The surface that the binder covers on this target, a four helix bundle protein, is made of helical stretches and the loops beside them. It mixes acidic and basic side chains with hydrophobic ones and exposed backbone. The binder is an antibody Fv. Every structure and outcome here is computed, and none has been confirmed by experiment.

Target sequence: MSKLRTQNYNSNLKSNLRNRSYLFSLDIIKLISSLPNQRIYWTICDQLLRSATSIGANIIEAKASSSRKDFIKFYEIALKSGNETKYWLYLLRDSNLVTDEDVGKLIVEAEELVNMIASSLLTLKGKK

Starting design: VH: QVQLQESGPGLVKPSETLSLTCAVSGYSISSRSYWGWIRQPPGKGLEWIGSIFNSENIKYNPSLKSRVTISVDTSKNQFSLKLSSVTAADTAVYYCAGNTKRRRIFLNWGQGTLVTVSS VL: QSVLTQPPSVSAAPGQKVTISCSGSSSIFYRGYVSWYQQLPGTAPKLLIYDDNKRPSGIPDRFSGSKSGTSATLGITGLQTGDEADYYCGTSEFSKPGVFGGGTKLEIK

The predicted pose of the binder on its target:
């Protein structure tokens, strides 16, 4: 029972991860598009957009890979990008450039994506 | 503690600009804060007009965006609304509201001011 | 023009419980926090609930809020004649402007 649930959970997690990371990228684009066109926002938003869209892009690259090692490599890049994305979102919030509502649910989603990627990497490397 | 008071003309002619000011007392609007304008036509519901966060991050209701300007005067501790090209449909009670945190909620409200658009 | 739908009116007797619904799209509710405002006749609105289910200081616990999927609910227990008012739901989704429902008139018998 628990082994079957764990196997099925990991399979569903990978499918859910691709879709969620794509939607997350769209939501980040919507956030950035809603912010003032001012210099203080430009630099942070450029970095946020790059790191946030890299999550989903590397998950797609992993799906297309022909080896386990390449699959893991792309997931590691996605993980690093997810952690960087959290940093930029916190920076926007804590510098008083945006309200809590502007980024709060995005921060939660970024954390969930990072946790899903990290869990998948532990399984792929046999560390669990 | 934090108090808001709307002021401005109660009568505006069609095609002219509606202009209102909200005076904030008990808090410096140069500090982190969220302030906005909400209106209510007689016998109807609330309509968000626009808001400003931390004196810089402005958002407007898309249905009004082409006609609306919100601004801040930190030296007077006031924020303002201008709505251009008014018609009778802009007749409403206008409220200023907001809070002193990093939140998009309307905790503090002014008492409201009726603006009538009429010839 | 409101993307949040509320019933136009509800009624109940003193001491009873009432609920007021607020319906919207999943994109609004998934991304946004729901607030509830009370407007007594001839007065400015007053915040009752924020962050879906939290009460500001001074709001009694007979007012409650909840949210799921595409719906939010304001609950009022121990109804008093002073609760007769208009009630508005509102959202603050990050990609859309602040939005209010059409309002619900609560009538107390």
């Amino acid at each position: 029972m628990s082994k079957l649930r764990t196997q099925n959970y990991n399979s569903n997690l990978k499918s859910n991860l691709r879709n969620r990371s794509y939607l997350f990228s769209l939501d980040i684009i919507k956030l950035i598009s809603s912010l003032p066109n001012q210099r203080i926002y430009w630099t942070i938003c450029d970095q946020l957009l790059r790191s946030a869209t890299s999550i989903g892009a590397n998950i797609i690259e992993a799906k297309a890979s022909s080896s386990r090692k390449d699959f893991i490599k792309f997931y590691e890049i996605a993980l690093k990008s997810g952690n960087e994305t959290k940093y930029w979102l916190y920076l926007l919030r804590d510098s008083n450039l945006v309200t809590d509502e502007d980024v709060g649910k995005l921060i939660v989603e970024a954390e969930e994506l990072v946790n899903m990627i990290a869990s998948s990497l532990l399984t792929l490397k046999g560390k669990k | 503690q934090v108090q808001l008071q709307e002021s401005g003309p109660g009568l505006v002619k069609p095609s002219e600009t509606l202009s209102l000011t909200c005076a904030v007392s008990g808090y410096s609007i140069s500090s982190r804060s969220y302030w906005g304008w909400i209106r209510q036509p007689p016998g109807k519901g609330l309509e968000w007009i626009g808001s400003i966060f931390n004196s810089e991050n402005i958002k407007y209701n898309p249905s009004l965006k082409s006609r609306v300007t919100i601004s801040v005067d930190t030296s007077k501790n006031q924020f303002s609304l201008k709505l251009s090209s008014v018609t009778a449909a802009d007749t409403a009670v206008y409220y200023c509201a907001g809070n002193t945190k990093r939140r998009r909620i309307f905790l503090n409200w002014g008492q409201g001011t009726l603006v009538t658009v009429s010839s | 023009q409101s993307v949040l739908t509320q019933p136009p009116s509800v009624s109940a007797a003193p001491g009873q419980k009432v609920t007021i619904s607020c319906s919207g799209s999943s994109s609004i509710f998934y991304r946004g926090y729901v607030s509830w405002y009370q407007q007594l006749p001839g007065t400015a609105p007053k915040l009752l609930i924020y962050d879906d289910n939290k009460r500001p200081s001074g709001i009694p616990d007979r007012f409650s809020g909840s949210k799921s999927g595409t719906s939010a609910t304001l609950g009022i227990t121990g109804l008093q004649t002073g609760d007769e008012a208009d009630y508005y739901c509102g959202t603050s989704e990050f990609s859309k402007p602040g939005v209010f429902g059409g309002g619900t008139k609560l009538e107390i018998k």

Numbering runs sequentially along each chain, without an antibody scheme. Binder residues are marked VH or VL, and unmarked residues belong to the target. Each step makes one replacement in the reference, the best design so far.

What follows from Y to F at position 34 of VH, in CDR-H1?

Prediction: The replacement is tolerated, and the reference stays unchanged. Tyrosine rests against target T99, whereas phenylalanine, lacking the hydroxyl, only grazes it. VL F94 also loses contact with K30, L31 and D102. The hydroxyl appears dispensable.

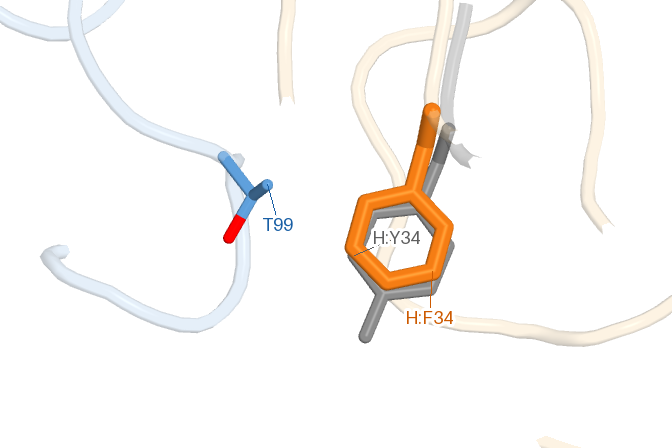
Y to F at VH position 34 beside target T99, with the old side chain gray, the new one orange and the target blue. Dashes in these pictures mark polar contacts in a single prediction; only those that persist from model to model count as bonds in the text.

How does R to K at position 103 of VH, in CDR-H3, fare?

Prediction: It ranks better and becomes the reference. Both side chains lie against D100 and E101 and form a salt bridge with E101. Elsewhere, VL E93 gains a salt bridge with K30, and VH Y34 eases away from T99. Lysine keeps the charge that suits this acidic spot, but the unchanged local contacts do not explain the gain.

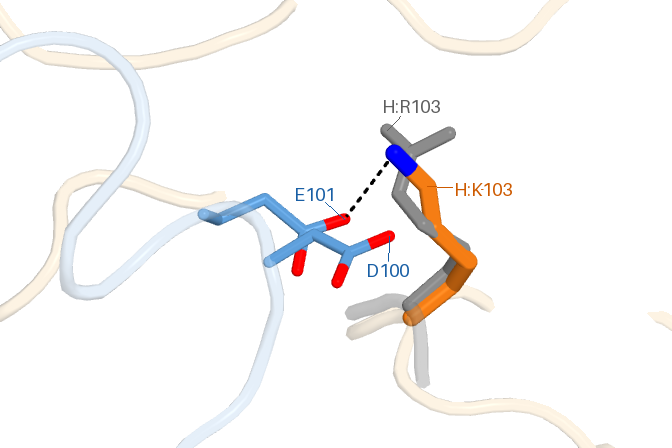
R to K at VH position 103, with target D100 and E101.

What about Y to W at position 34 of VH?

Prediction: This variant is expected to be a weaker binder and is set aside. Tryptophan makes fuller contact with T99 than tyrosine now does, while the bridge from VL E93 to K30 disappears. The larger ring may disturb its neighbours enough to outweigh the added contact.

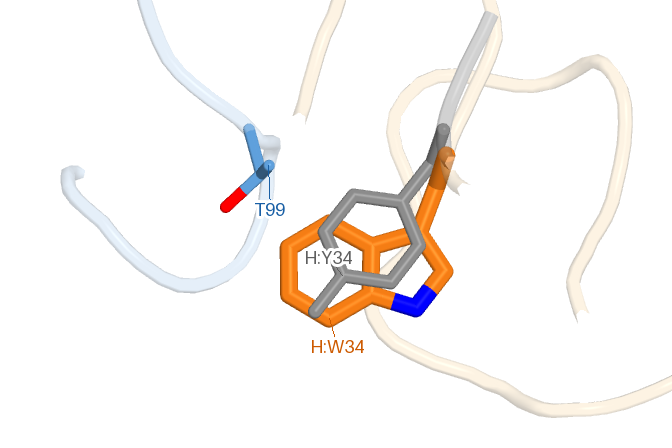
Y to W at VH position 34, with target T99.

How does the design respond to Y to D at position 34 of VH?

Prediction: It ranks far worse, so tyrosine stays. Tyrosine only brushes T99, and the aspartate variant cannot be placed reliably on the target, leaving its contacts unknown. Possibly the ring supports the binding loops in a way that a small, charged group cannot.

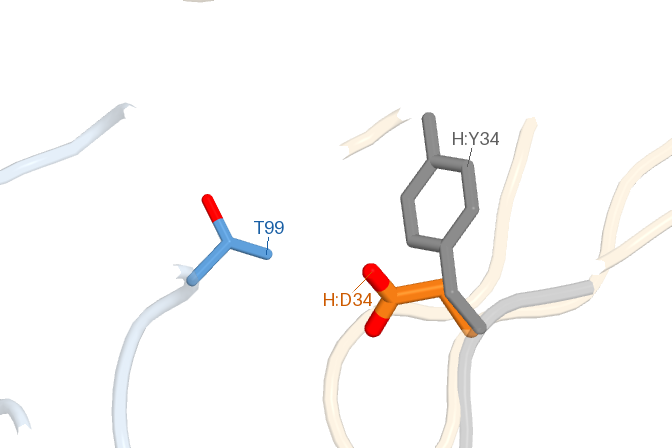
Y to D at VH position 34, with the variant laid onto the reference pose near target T99.

What happens with S to R at position 92 of VL, in CDR-L3?

Prediction: The replacement is predicted to weaken binding and is dropped. Arginine keeps serine's contact with E101 and adds a salt bridge to it, but VL E93 loses its bridge to K30. Since E101 already pairs with VH K103, another bulky positive partner may offer little.

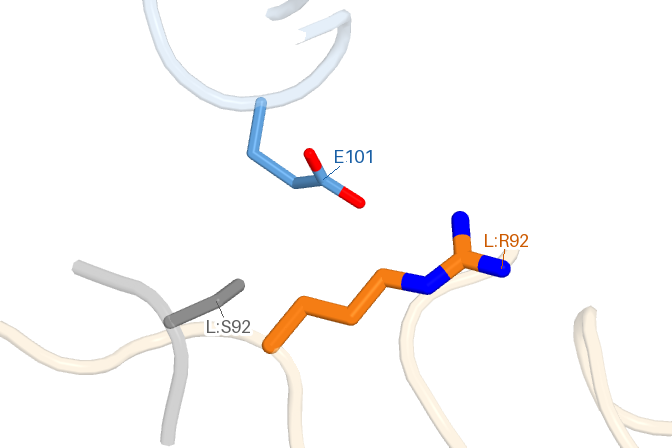
S to R at VL position 92, with target E101.

What is the effect of E to V at position 56 of VH, in CDR-H2?

Prediction: Predicted affinity is higher, and this becomes the reference. Glutamate skims P36, Q38 and I40, and valine skims P36, Q38 and Y41. VL Y33 gains a hydrogen bond to the K105 backbone. An uncharged side chain may suit this fairly hydrophobic edge better. The bridge from VL E93 to K30 is lost here too, so its loss alone need not be harmful.

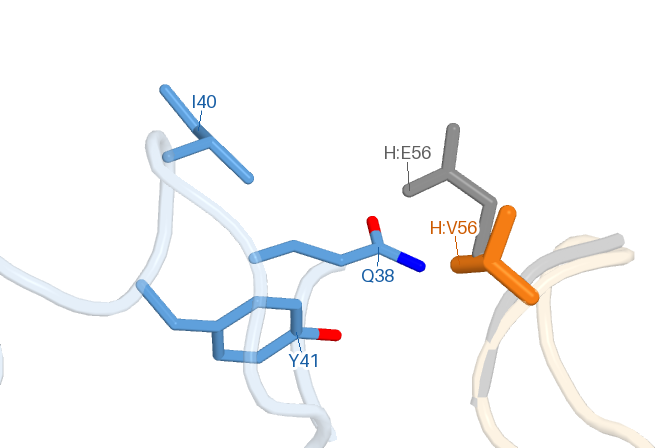
E to V at VH position 56, with target Q38, I40 and Y41.

Where does S to K at position 92 of VL lead?

Prediction: The variant ranks about level, and serine is retained. Serine now touches E101 only lightly, and lysine finds no lasting contact with the target. Neither positive side chain tried here brings a benefit, despite the nearby acid.

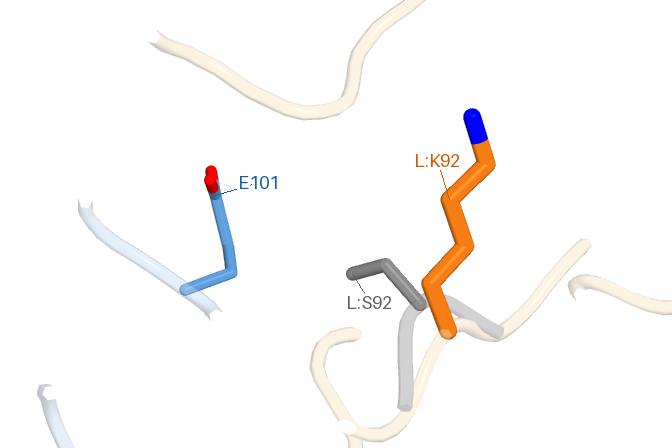
S to K at VL position 92, with target E101.

How does N to L at position 54 of VH, in CDR-H2, compare?

Prediction: Leucine is predicted to be damaging and is not kept. Asparagine forms a hydrogen bond with the N96 backbone, whereas leucine merely leans on that residue. The two are similar in size, so the likely cost is leaving a backbone group without its polar partner.

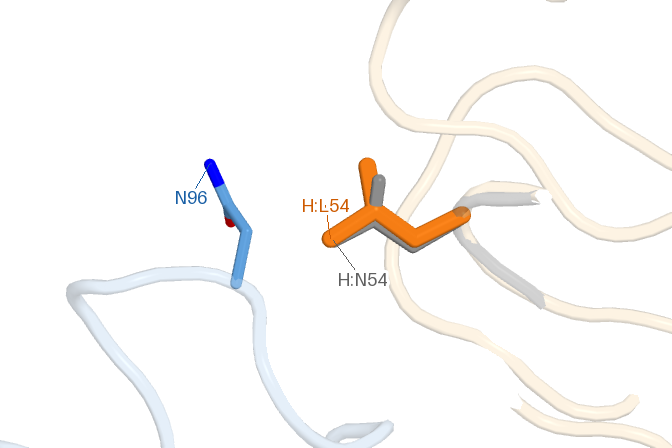
N to L at VH position 54, with target N96.

What comes of N to W at position 57 of VH, also in CDR-H2?

Prediction: Predicted affinity is lower, and the reference stands. In this reference asparagine simply sits against P36. Tryptophan keeps that contact, reaches T99 and forms a hydrogen bond with the L97 backbone. These additions do not account for the decline, though accommodating the large ring may carry a cost.

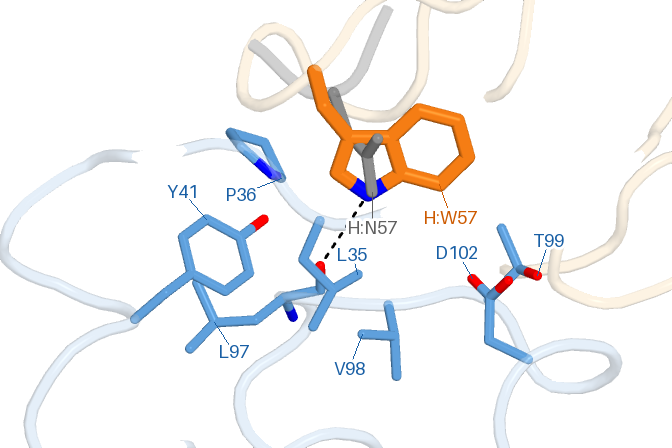
N to W at VH position 57, with target residues including P36, L97 and T99.

What does Y to I at position 34 of VH do?

Prediction: It is predicted to weaken binding greatly and is discarded. Both residues make only glancing contact with T99, but VH K103 loses its salt bridge to E101. This suggests an indirect role, in which a flat ring helps position CDR-H3 and a branched side chain does not.

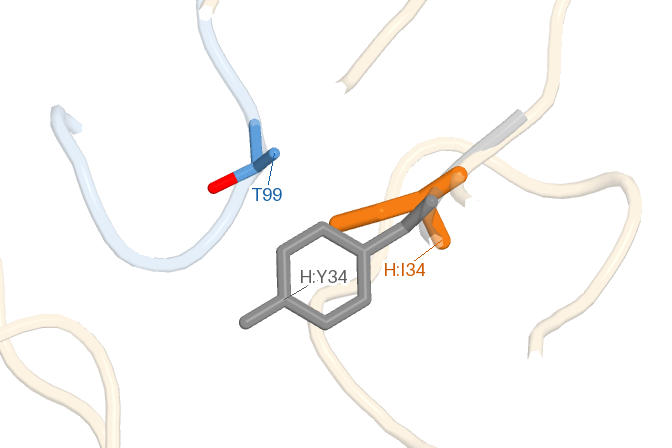
Y to I at VH position 34, with target T99.

How does R to S at position 104 of VH, in CDR-H3, turn out?

Prediction: Serine is predicted to be advantageous and joins the reference. Arginine lies against T99 and E101 and forms a salt bridge with D102. Serine gives up that bridge, keeps the T99 contact and the hydrogen bond from its own backbone to E101, and adds a side-chain hydrogen bond to E101. VH Y34 settles back onto T99, while VH R102 loses its bond to the R93 backbone. A small hydroxyl-bearing residue may fit better in a loop already rich in positive charge.

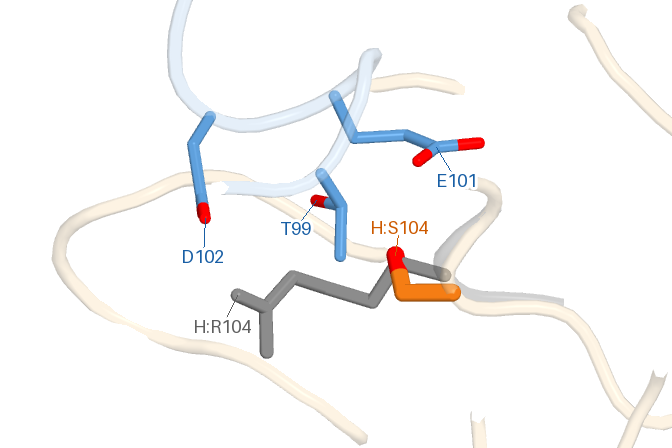
R to S at VH position 104, with target T99, E101 and D102.

What results from F to Y at position 94 of VL, in CDR-L3?

Prediction: Tyrosine is predicted to be tolerated, and the reference keeps phenylalanine. Either ring nestles against K30, L31, D102 and L106, while the residue's backbone bonds to S34. The contact with D27 becomes a hydrogen bond, which perhaps only repays the cost of taking the hydroxyl out of water.

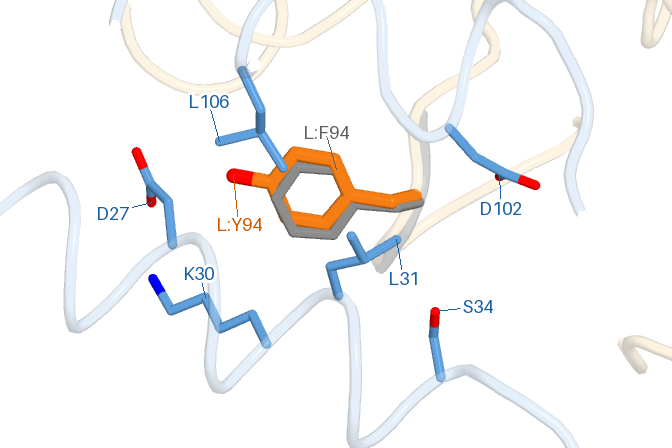
F to Y at VL position 94, with target D27, K30, L31, S34, D102 and L106.

What about N to V at position 57 of VH?

Prediction: It ranks worse, so asparagine remains. In the current reference asparagine touches P36 and bonds to the L97 backbone. Valine touches P36 and Y41 but lacks that bond. Among other shifts, the backbone bonds from VH V56 to Q38 and VL F94 to S34 vanish, although VH R102 regains its bond to R93. Taken with tryptophan, this suggests a preference for both modest size and hydrogen bonding.

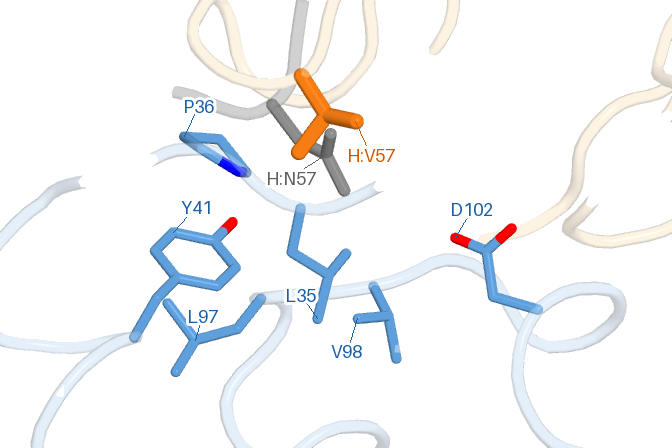
N to V at VH position 57, with target residues including P36, Y41 and L97.

How does F to K at position 94 of VL fare?

Prediction: The variant is expected to be a much weaker binder and is rejected. Lysine holds none of the ring's contacts with D27, K30, L31, D102 and L106, and the bond to S34 goes, as does that from VH V56 to Q38. A flexible, charged chain probably cannot replace a ring against these leucines, even with acids nearby.

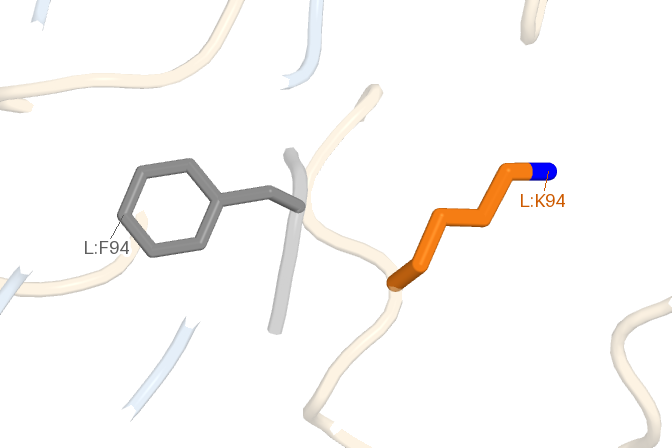
F to K at VL position 94, with the reference binder laid onto the variant's pose.

The best design overall carries three VH replacements: E to V at position 56, R to K at position 103 and R to S at position 104. It ranks far better than the start, and its interface is predicted with confidence.

Final design: VH: QVQLQESGPGLVKPSETLSLTCAVSGYSISSRSYWGWIRQPPGKGLEWIGSIFNSVNIKYNPSLKSRVTISVDTSKNQFSLKLSSVTAADTAVYYCAGNTKRKSIFLNWGQGTLVTVSS VL: QSVLTQPPSVSAAPGQKVTISCSGSSSIFYRGYVSWYQQLPGTAPKLLIYDDNKRPSGIPDRFSGSKSGTSATLGITGLQTGDEADYYCGTSEFSKPGVFGGGTKLEIK

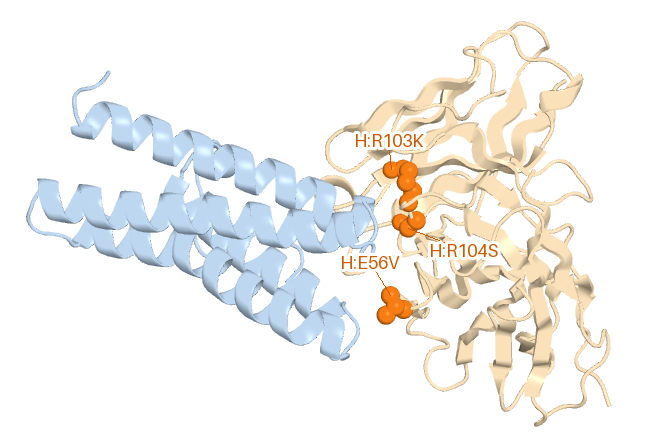
The whole final complex, with the target pale blue, the binder pale orange and side chains that differ from the start as orange spheres.

Against this target, the predictions favor an aromatic ring at VL 94, over L31 and L106, and tyrosine or phenylalanine at VH 34, beside T99. They favor asparagine at VH 54 and 57 for the backbone of N96 and L97, with valine over glutamate at VH 56. At acidic D100 and E101, they prefer lysine at VH 103 beside a small, polar serine at VH 104. VH F53 and VH R102 also make broad contacts, though no step tests them. The predictions argue against lysine at VL 94, arginine at VL 92, aspartate, isoleucine or tryptophan at VH 34, and hydrophobic substitutes for the two asparagines.